# Side-chain replacements in a nanobody against ribonuclease H

The target was bacterial ribonuclease H.

Target sequence: MTLPLVHIYCDGACSPNPGIGGWGSILVSPAHGHARKELSGAEPGTTNNRMELTAALMALRALKSPCQVQLFTDSQYVRNAFQEKWLDKWQRTGWKTAGRQPVQNADLWQALLEQTRVHQVSWNWVRGHSGHVENERADAMAVAARLALAAKLGR

Starting nanobody, numbered sequentially along the chain: QVQLQESGGGLVQPGGSLRLSCAASGFTLKFHNTYWVRQAPGEGREWVSVITKKRGLAYYADSVKGRFTIARDNVKNTLYLLMDSLKSDDTAVYYCAAEAFNKREGEVETHWGQGTQVTVSS

Computed backbone of the complex, before any changes:
Amino acid sequence: MTLPLVHIYCDGACSPNPGIGGWGSILVSPAHGHARKELSGAEPGTTNNRMELTAALMALRALKSPCQVQLFTDSQYVRNAFQEKWLDKWQRTGWKTAGRQPVQNADLWQALLEQTRVHQVSWNWVRGHSGHVENERADAMAVAARLALAAKLGR
Amino acid sequence: QVQLQESGGGLVQPGGSLRLSCAASGFTLKFHNTYWVRQAPGEGREWVSVITKKRGLAYYADSVKGRFTIARDNVKNTLYLLMDSLKSDDTAVYYCAAEAFNKREGEVETHWGQGTQVTVSS
């Protein structure tokens, strides 16, 4: 049986880094009349990398049943974790560095990997000039979420 | 010297329209996320709308979506907020802002205008 196809476009923003961050995610179901869901959020003490991971994680968690997912991100950090086999190494070492400290963002990585066991996720690494309208909108959503939080906090 | 100057505020009846302008000097708007924030008397600041530096995509707070339009004129280096169907709840001082990066501190420095008063009488 073929899993339902979903496209996920996500982006994170944090400025300054570290500092106030936002994330944005767009889910599109091409087979169901291009049904669309937009998600966003913000955090006051975070990083670019945490927001990139959060955008992907929250989008996957929003799926109500197992899906075939095409996920689009411009995060070099996420790309490197897969391409350089960081995730394989971290799983073998119990998510610890050589100095016995937790791997950076281990909490988000572990949650993300749990989702990739439920969904069939294909990662698409986009460059900032990819022409994907939805990634540009996800960026705008992340920026808007961050700015709204900054305004609320008087910053 | 970086400056943002708002204009176009004033007194308007409910249901009316206004266009706010924000002229920028000392930098080029299109290379920055540029946005509007408002502050009503005795209230905190409320983010209203942004136009992004990448492709100039606009995004709006739910409270103004469908009624307000943000636009950027790159020739005049001016940011606009077109406000339609104004309500008493829209009464506020409106500020334009542009994000910049302060390399010395590693912090984002936001440049603010002086603000322009919008009053919707009801």

Every structure and effect on binding described here was computationally predicted, and none was measured.

## Trial 1: E99Q

Glu99, in the nanobody's CDR3, formed a salt bridge with target Arg146. Its replacement by glutamine was predicted to be deleterious, and the starting design remained the baseline for comparison.

The variant could not be placed reliably on the target. Glutamine kept the shape of glutamate without the charge, but whether the cost lay in the missing salt bridge or in a poorly accommodated amide was unresolved.

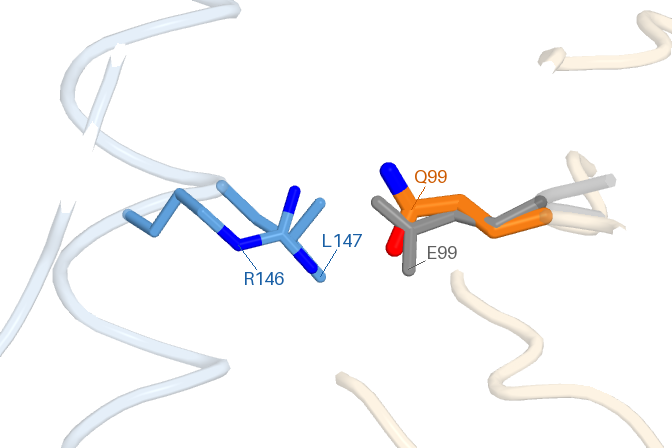
E99Q laid onto the baseline pose, with the old side chain in gray, the new one in orange, and target Arg146 and Leu147 in blue. In every panel, a dashed line is a polar contact in that particular model; some don't hold up in repeat predictions, and the text doesn't count them.

## Trial 2: R55E and L57D

Two CDR2 residues became acidic. Both had rested against target Glu136, with which Arg55 also formed a salt bridge. The variant was a poorer predicted binder and was set aside.

No dependable binding geometry emerged. Placing carboxylates beside the acidic Glu136 probably caused repulsion, although the share of each replacement was unknown.

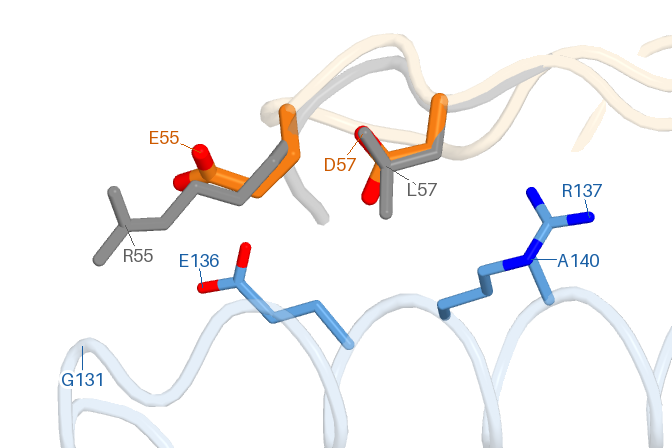
R55E and L57D laid onto the baseline pose, near target Glu136, Arg137 and Ala140.

## Trial 3: E107W

Tryptophan replaced CDR3 Glu107, which only grazed target Pro16. The change was predicted to be beneficial and entered the baseline.

Trp107 made no persistent contact with the target, and its neighbor Val108 lost its packing against target Ser15. The contacts did not explain the gain, which may have reflected an altered CDR3 conformation.

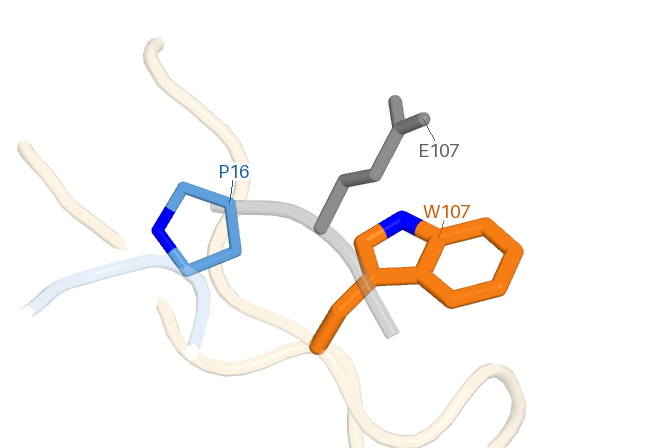
E107W beside target Pro16.

## Trial 4: F101W

Phe101, a CDR3 residue with no lasting target contact, was enlarged to tryptophan. This gave a better predicted binder, which became the baseline.

Trp101 likewise found no steady partner, but Tyr59 in CDR2 gained packing against target Ala140. Any benefit therefore seemed indirect, perhaps a small adjustment in how the nanobody sat on the target helix.

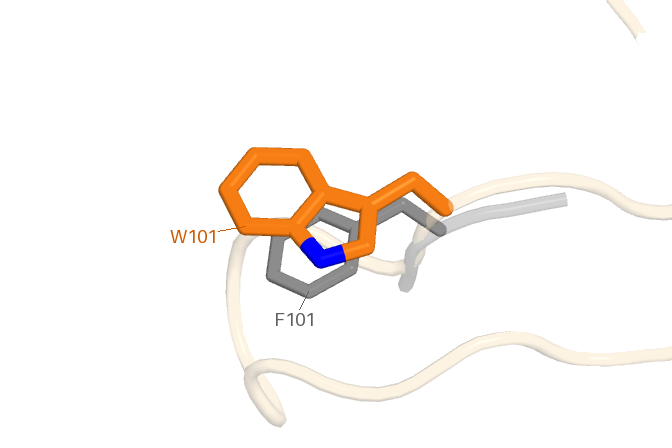
F101W, with no target residue near enough to be drawn.

## Trial 5: W107E

Nanobody Trp107, which had no stable contact with the target, was returned to glutamate while Trp101 stayed in place. The reversal was predicted to be strongly deleterious, so tryptophan was retained.

Glu107 did not engage the target either. In CDR2, however, Leu57 lost its packing against target Arg137, and Tyr59 its packing against target Ala140. Together with trial 3, this suggested that position 107 influenced the interface from a distance, possibly through the shape of CDR3.

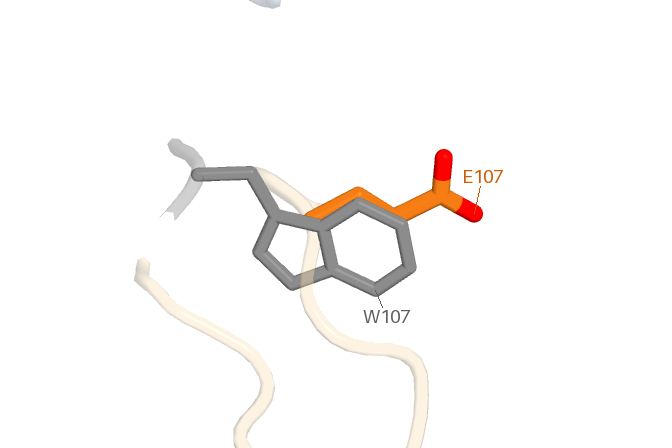
W107E, with no target residue within drawing distance.

## Trial 6: V50Y and L57K

In CDR2, Val50 lay against target Ala144 and Leu147, while Leu57 covered target Glu136, Arg137 and Ala140. Replacing them with tyrosine and lysine, respectively, produced a much poorer predicted binder, and the baseline stood.

The variant's position on the target was uncertain. Tyrosine may have crowded a space suited to valine, and lysine would have brought a positive charge near Arg137. Either could have accounted for the loss.

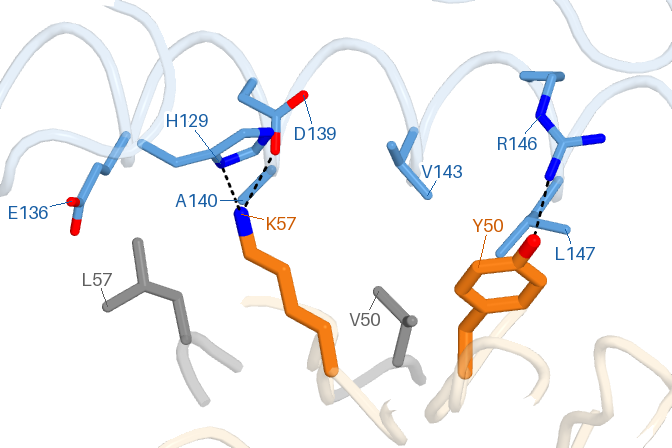
V50Y and L57K among target residues including Glu136, Ala140, Val143 and Leu147.

## Trial 7: Y35N

Tyr35 in CDR1, which packed against target Leu147, was changed to asparagine. The predicted effect was severely deleterious, and the replacement was dropped.

No well-defined complex was obtained. A short polar amide probably could not supply the broad surface that the aromatic ring had offered to the hydrophobic leucine. As a single replacement, this trial tied the loss directly to position 35.

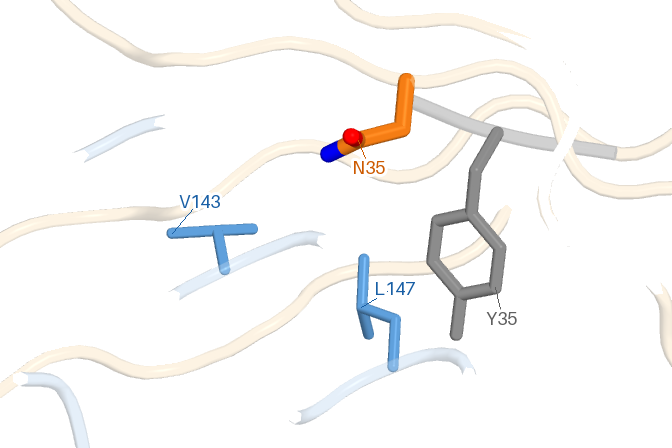
Y35N with target Val143 and Leu147.

## Trial 8: T52W and L57K

Tryptophan replaced CDR2 Thr52, which touched target Ala140, and lysine again replaced Leu57, which lay over target Glu136, Arg137 and Ala140. The pair was predicted to be strongly deleterious and was not kept.

The new contacts could not be assigned with confidence. Because the target's small alanine allowed the nanobody to approach the helix closely, there may have been little room for an indole. Lys57, shared with trial 6, was also a possible cause.

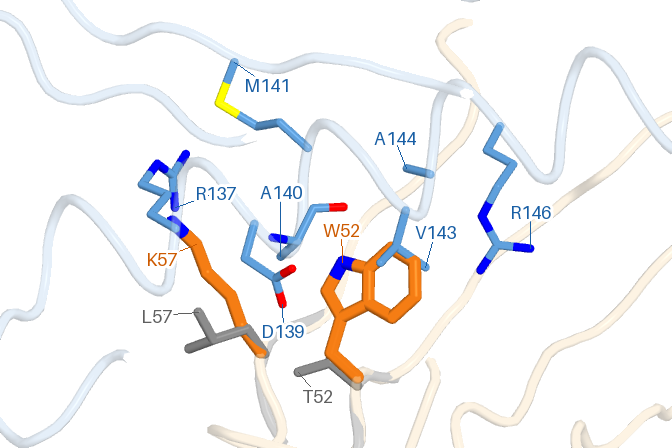
T52W and L57K laid onto the baseline pose, near target Arg137, Ala140 and Val143.

## Trial 9: R55G

Arg55 in CDR2 both packed against target Glu136 and formed a salt bridge with it. Glycine removed the side chain altogether. The result was a better predicted binder and was adopted as the baseline.

Gly55 only brushed Glu136, but nanobody Thr52 gained packing against target Val143, and nanobody Lys54 against target Asp139. Glycine's small size and backbone freedom may have let the loop settle closer. Salt bridges near solvent often contribute little once the cost of desolvation is paid, and this one was apparently dispensable.

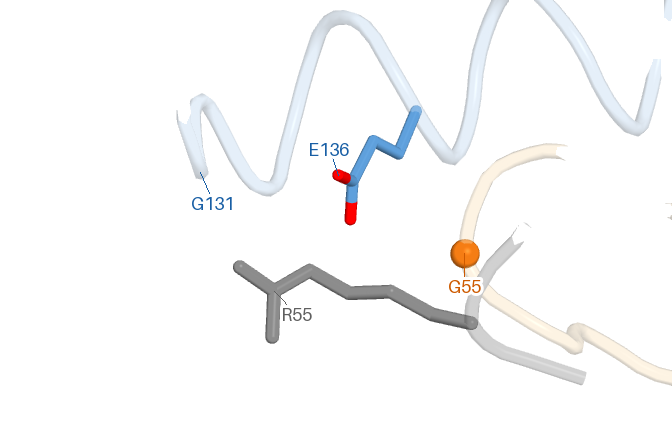
R55G beside target Gly131 and Glu136.

## Trial 10: Y35D and T52I

CDR1 Tyr35, the partner of target Leu147, became aspartate, and CDR2 Thr52, now against target Ala140 and Val143, became isoleucine. Predicted binding was far poorer, leaving the baseline unchanged.

The variant had no reliable binding mode. Exchanging an aromatic ring for a charge beside leucine was a plausible cause, in keeping with trial 7. The effect of the bulkier isoleucine could not be separated from it.

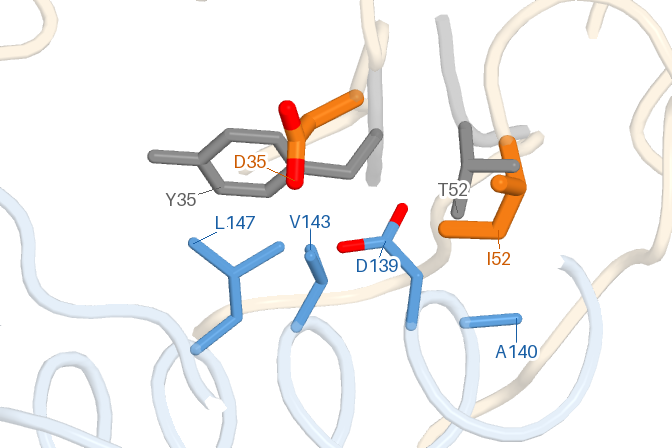
Y35D and T52I with target Asp139, Ala140, Val143 and Leu147.

## Trial 11: N33V and V50Y

Valine replaced CDR1 Asn33, which lightly touched target Val143 and Arg146, and tyrosine replaced CDR2 Val50, which met target Ala144 and Leu147. Together they were predicted to be highly deleterious, and neither was carried forward.

Val33 made only glancing contact with target Val143, Arg146 and Leu147. Tyr50 kept Leu147 and reached target Ala140 and Val143, the very residues that nanobody Thr52 ceased to pack against. Nanobody Lys54 also lost its packing on target Asp139. The larger ring seemed to have displaced its CDR2 neighbors, although a contribution from Val33 could not be excluded.

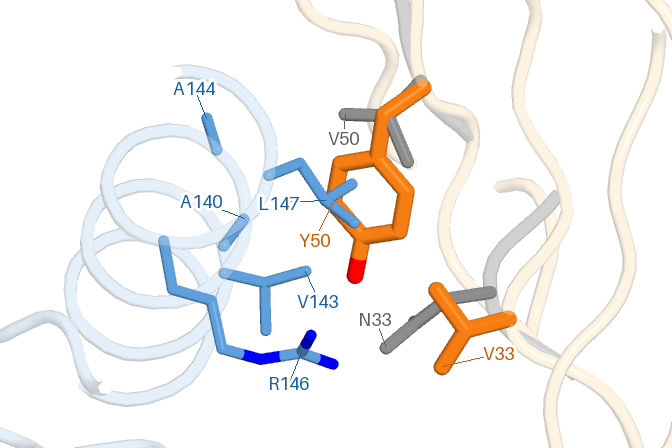
N33V and V50Y with target Ala140, Val143, Ala144, Arg146 and Leu147.

## Trial 12: T52Q and Y59W

Two CDR2 side chains were enlarged. Thr52, against target Ala140 and Val143, became glutamine, and Tyr59, against target Ala140, Met141 and Ala144, became tryptophan. This much poorer predicted binder was discarded.

Its placement was too uncertain for contacts to be read. Both positions faced a closely approached, nonpolar stretch of helix, where a longer polar chain or a wider ring may have fitted badly.

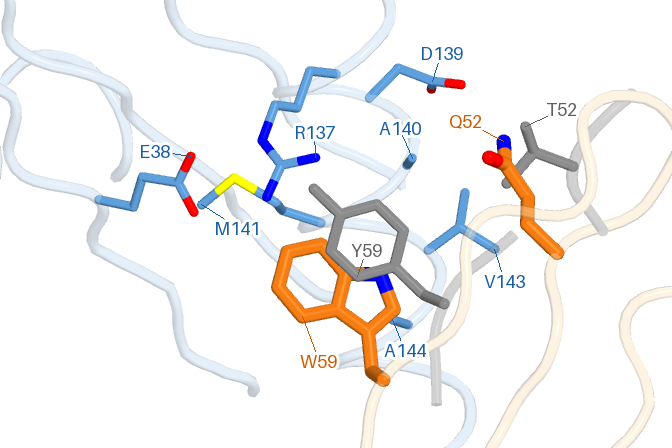
T52Q and Y59W with target residues including Ala140, Met141, Val143 and Ala144.

## Trial 13: K54E and E99D

CDR2 Lys54 formed salt bridges with target Asp11, Asp74 and Asp139 and packed against His129, Glu136 and Asp139. It became glutamate, while CDR3 Glu99, paired with target Arg146, was shortened to aspartate. The combination was predicted to be strongly deleterious and was rejected.

No trustworthy complex resulted. Reversing a positive charge within a cluster of target carboxylates was the likeliest cause, though the replacement at 54 was not tested alone.

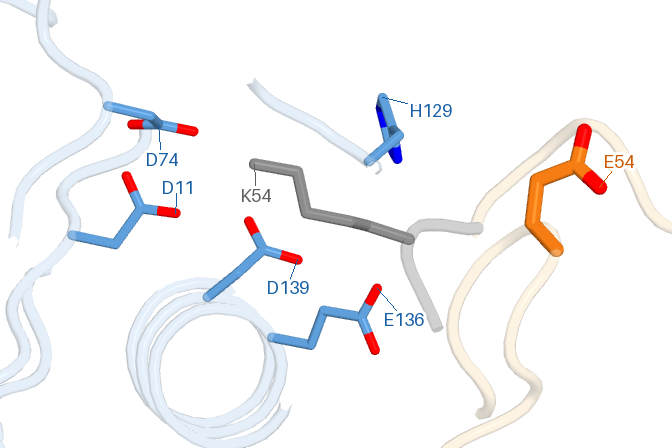
K54E laid onto the baseline pose, among target Asp11, Asp74, His129, Glu136 and Asp139.

## Trial 14: F31K and Y59L

Lysine replaced CDR1 Phe31, which had no sustained target contact, and leucine replaced CDR2 Tyr59, which covered target Ala140, Met141 and Ala144. The pair was predicted to be beneficial, and both joined the baseline.

Lys31 remained without a steady partner, while Leu59 covered the same residues as the tyrosine. An aliphatic side chain thus appeared sufficient for this nonpolar patch. The unchanged contacts did not reveal which replacement supplied the gain.

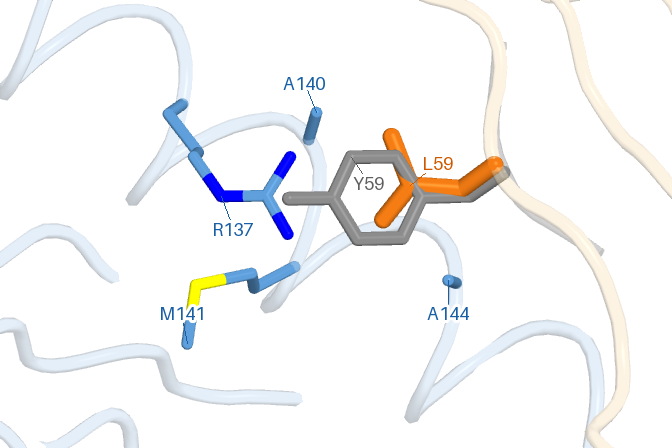
Y59L with target Arg137, Ala140, Met141 and Ala144.

## Trial 15: Y35W and W101Y

CDR1 Tyr35, against target Leu147, became tryptophan, and CDR3 Trp101, with no regular target partner, became tyrosine. A better predicted binder resulted and took over as the baseline.

Trp35 maintained the packing on Leu147, whereas Tyr101 made no lasting contact. The broader indole may have covered the leucine more fully, consistent with the losses when small polar residues occupied position 35. An indirect benefit from Tyr101 remained possible.

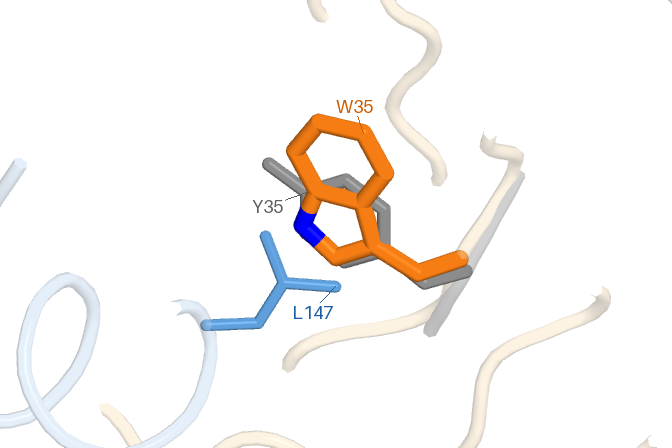
Y35W beside target Leu147.

## Trial 16: E99G

CDR3 Glu99, still in its salt bridge with target Arg146, was reduced to glycine. The replacement was predicted to be roughly neutral, and the baseline kept glutamate.

Gly99 had no persistent target contact, so the salt bridge appeared unnecessary in this setting. The contrast with trial 1 might have reflected a penalty peculiar to glutamine, compensation by glycine's flexibility, or the replacements accumulated since then.

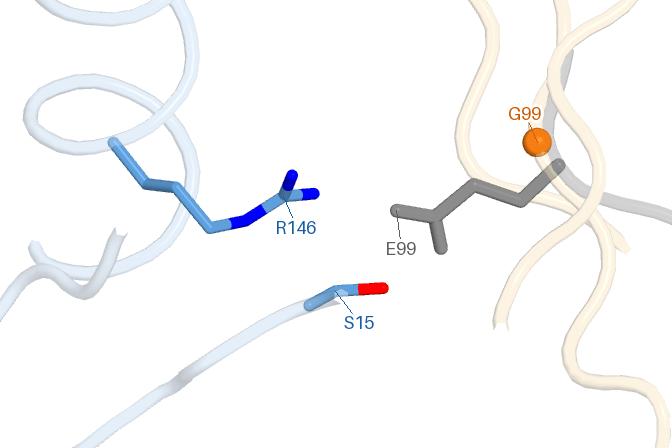
E99G with target Ser15 and Arg146.

## Trial 17: N33S and W35F

Two CDR1 side chains were made smaller. Asn33, against target Val143, became serine, and Trp35, against target Leu147, became phenylalanine. The variant was a far poorer predicted binder and was not retained.

It adopted no well-determined position on the target. Phenylalanine lacked both the breadth of tryptophan and the polar group found in tryptophan and tyrosine, so aromatic character alone may have been insufficient. Alternatively, serine may have been too short to meet Val143.

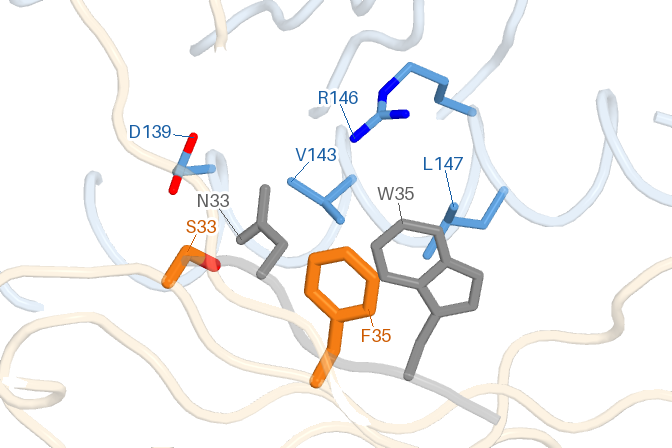
N33S and W35F with target Asp139, Val143, Arg146 and Leu147.

## Trial 18: N33E

Glutamate replaced CDR1 Asn33, which rested on target Val143. The predicted effect was about neutral, and the baseline was left as it was.

Glu33 kept the Val143 contact and formed a salt bridge with target Arg146, but also approached the like charge of target Asp139. Elsewhere, nanobody Glu99 gained a hydrogen bond to target Ser15, and nanobody Lys54 lost its packing on target His129. These gains and losses plausibly cancelled.

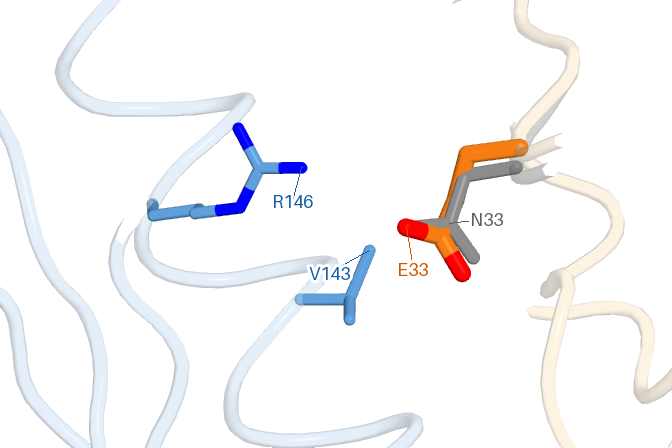
N33E with target Val143 and Arg146.

## The final design and the target's preferences

The best design overall came from trial 15. It carried F31K, Y35W, R55G, Y59L, F101Y and E107W relative to the start, and was a far better predicted binder with a confidently modelled interface.

Final sequence: QVQLQESGGGLVQPGGSLRLSCAASGFTLKKHNTWWVRQAPGEGREWVSVITKKGGLALYADSVKGRFTIARDNVKNTLYLLMDSLKSDDTAVYYCAAEAYNKREGWVETHWGQGTQVTVSS

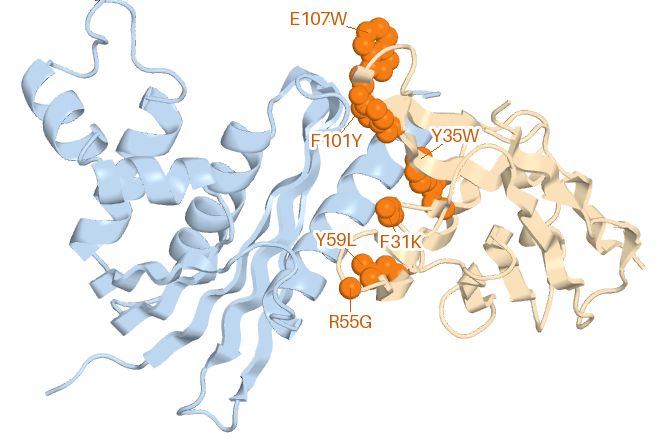
The final complex, with the target in pale blue, the nanobody in pale orange, and side chains that differ from the start as orange spheres.

The predictions favored a close, largely nonpolar fit along the target helix from Ala140 to Ala151. Target Leu147 was met by a large aromatic residue at nanobody position 35, together with Trp47 and the compact Val50. Nanobody Thr52, Leu57 and Leu59 gathered around target Ala140, and Asn33 rested on target Val143. Framework Val37 and Arg45 reached target Ala151, although they, like Trp47, were never varied.

Among charged residues, the predictions favored keeping a positive Lys54 facing target Asp11, Asp74 and Asp139. Other salt bridges seemed less important, since glycine was preferred to arginine at nanobody position 55 and tolerated at 99. Tryptophan was favored over glutamate at 107 despite having no steady target contact.

The predictions argued against small polar residues at nanobody position 35 and, in the starting design, glutamine at 99. On the less certain evidence of paired replacements, they also disfavored extra bulk at 50, 52 and 59, charge at 57, acidic residues at 54 and 55, and shrinking 33 and 35 together.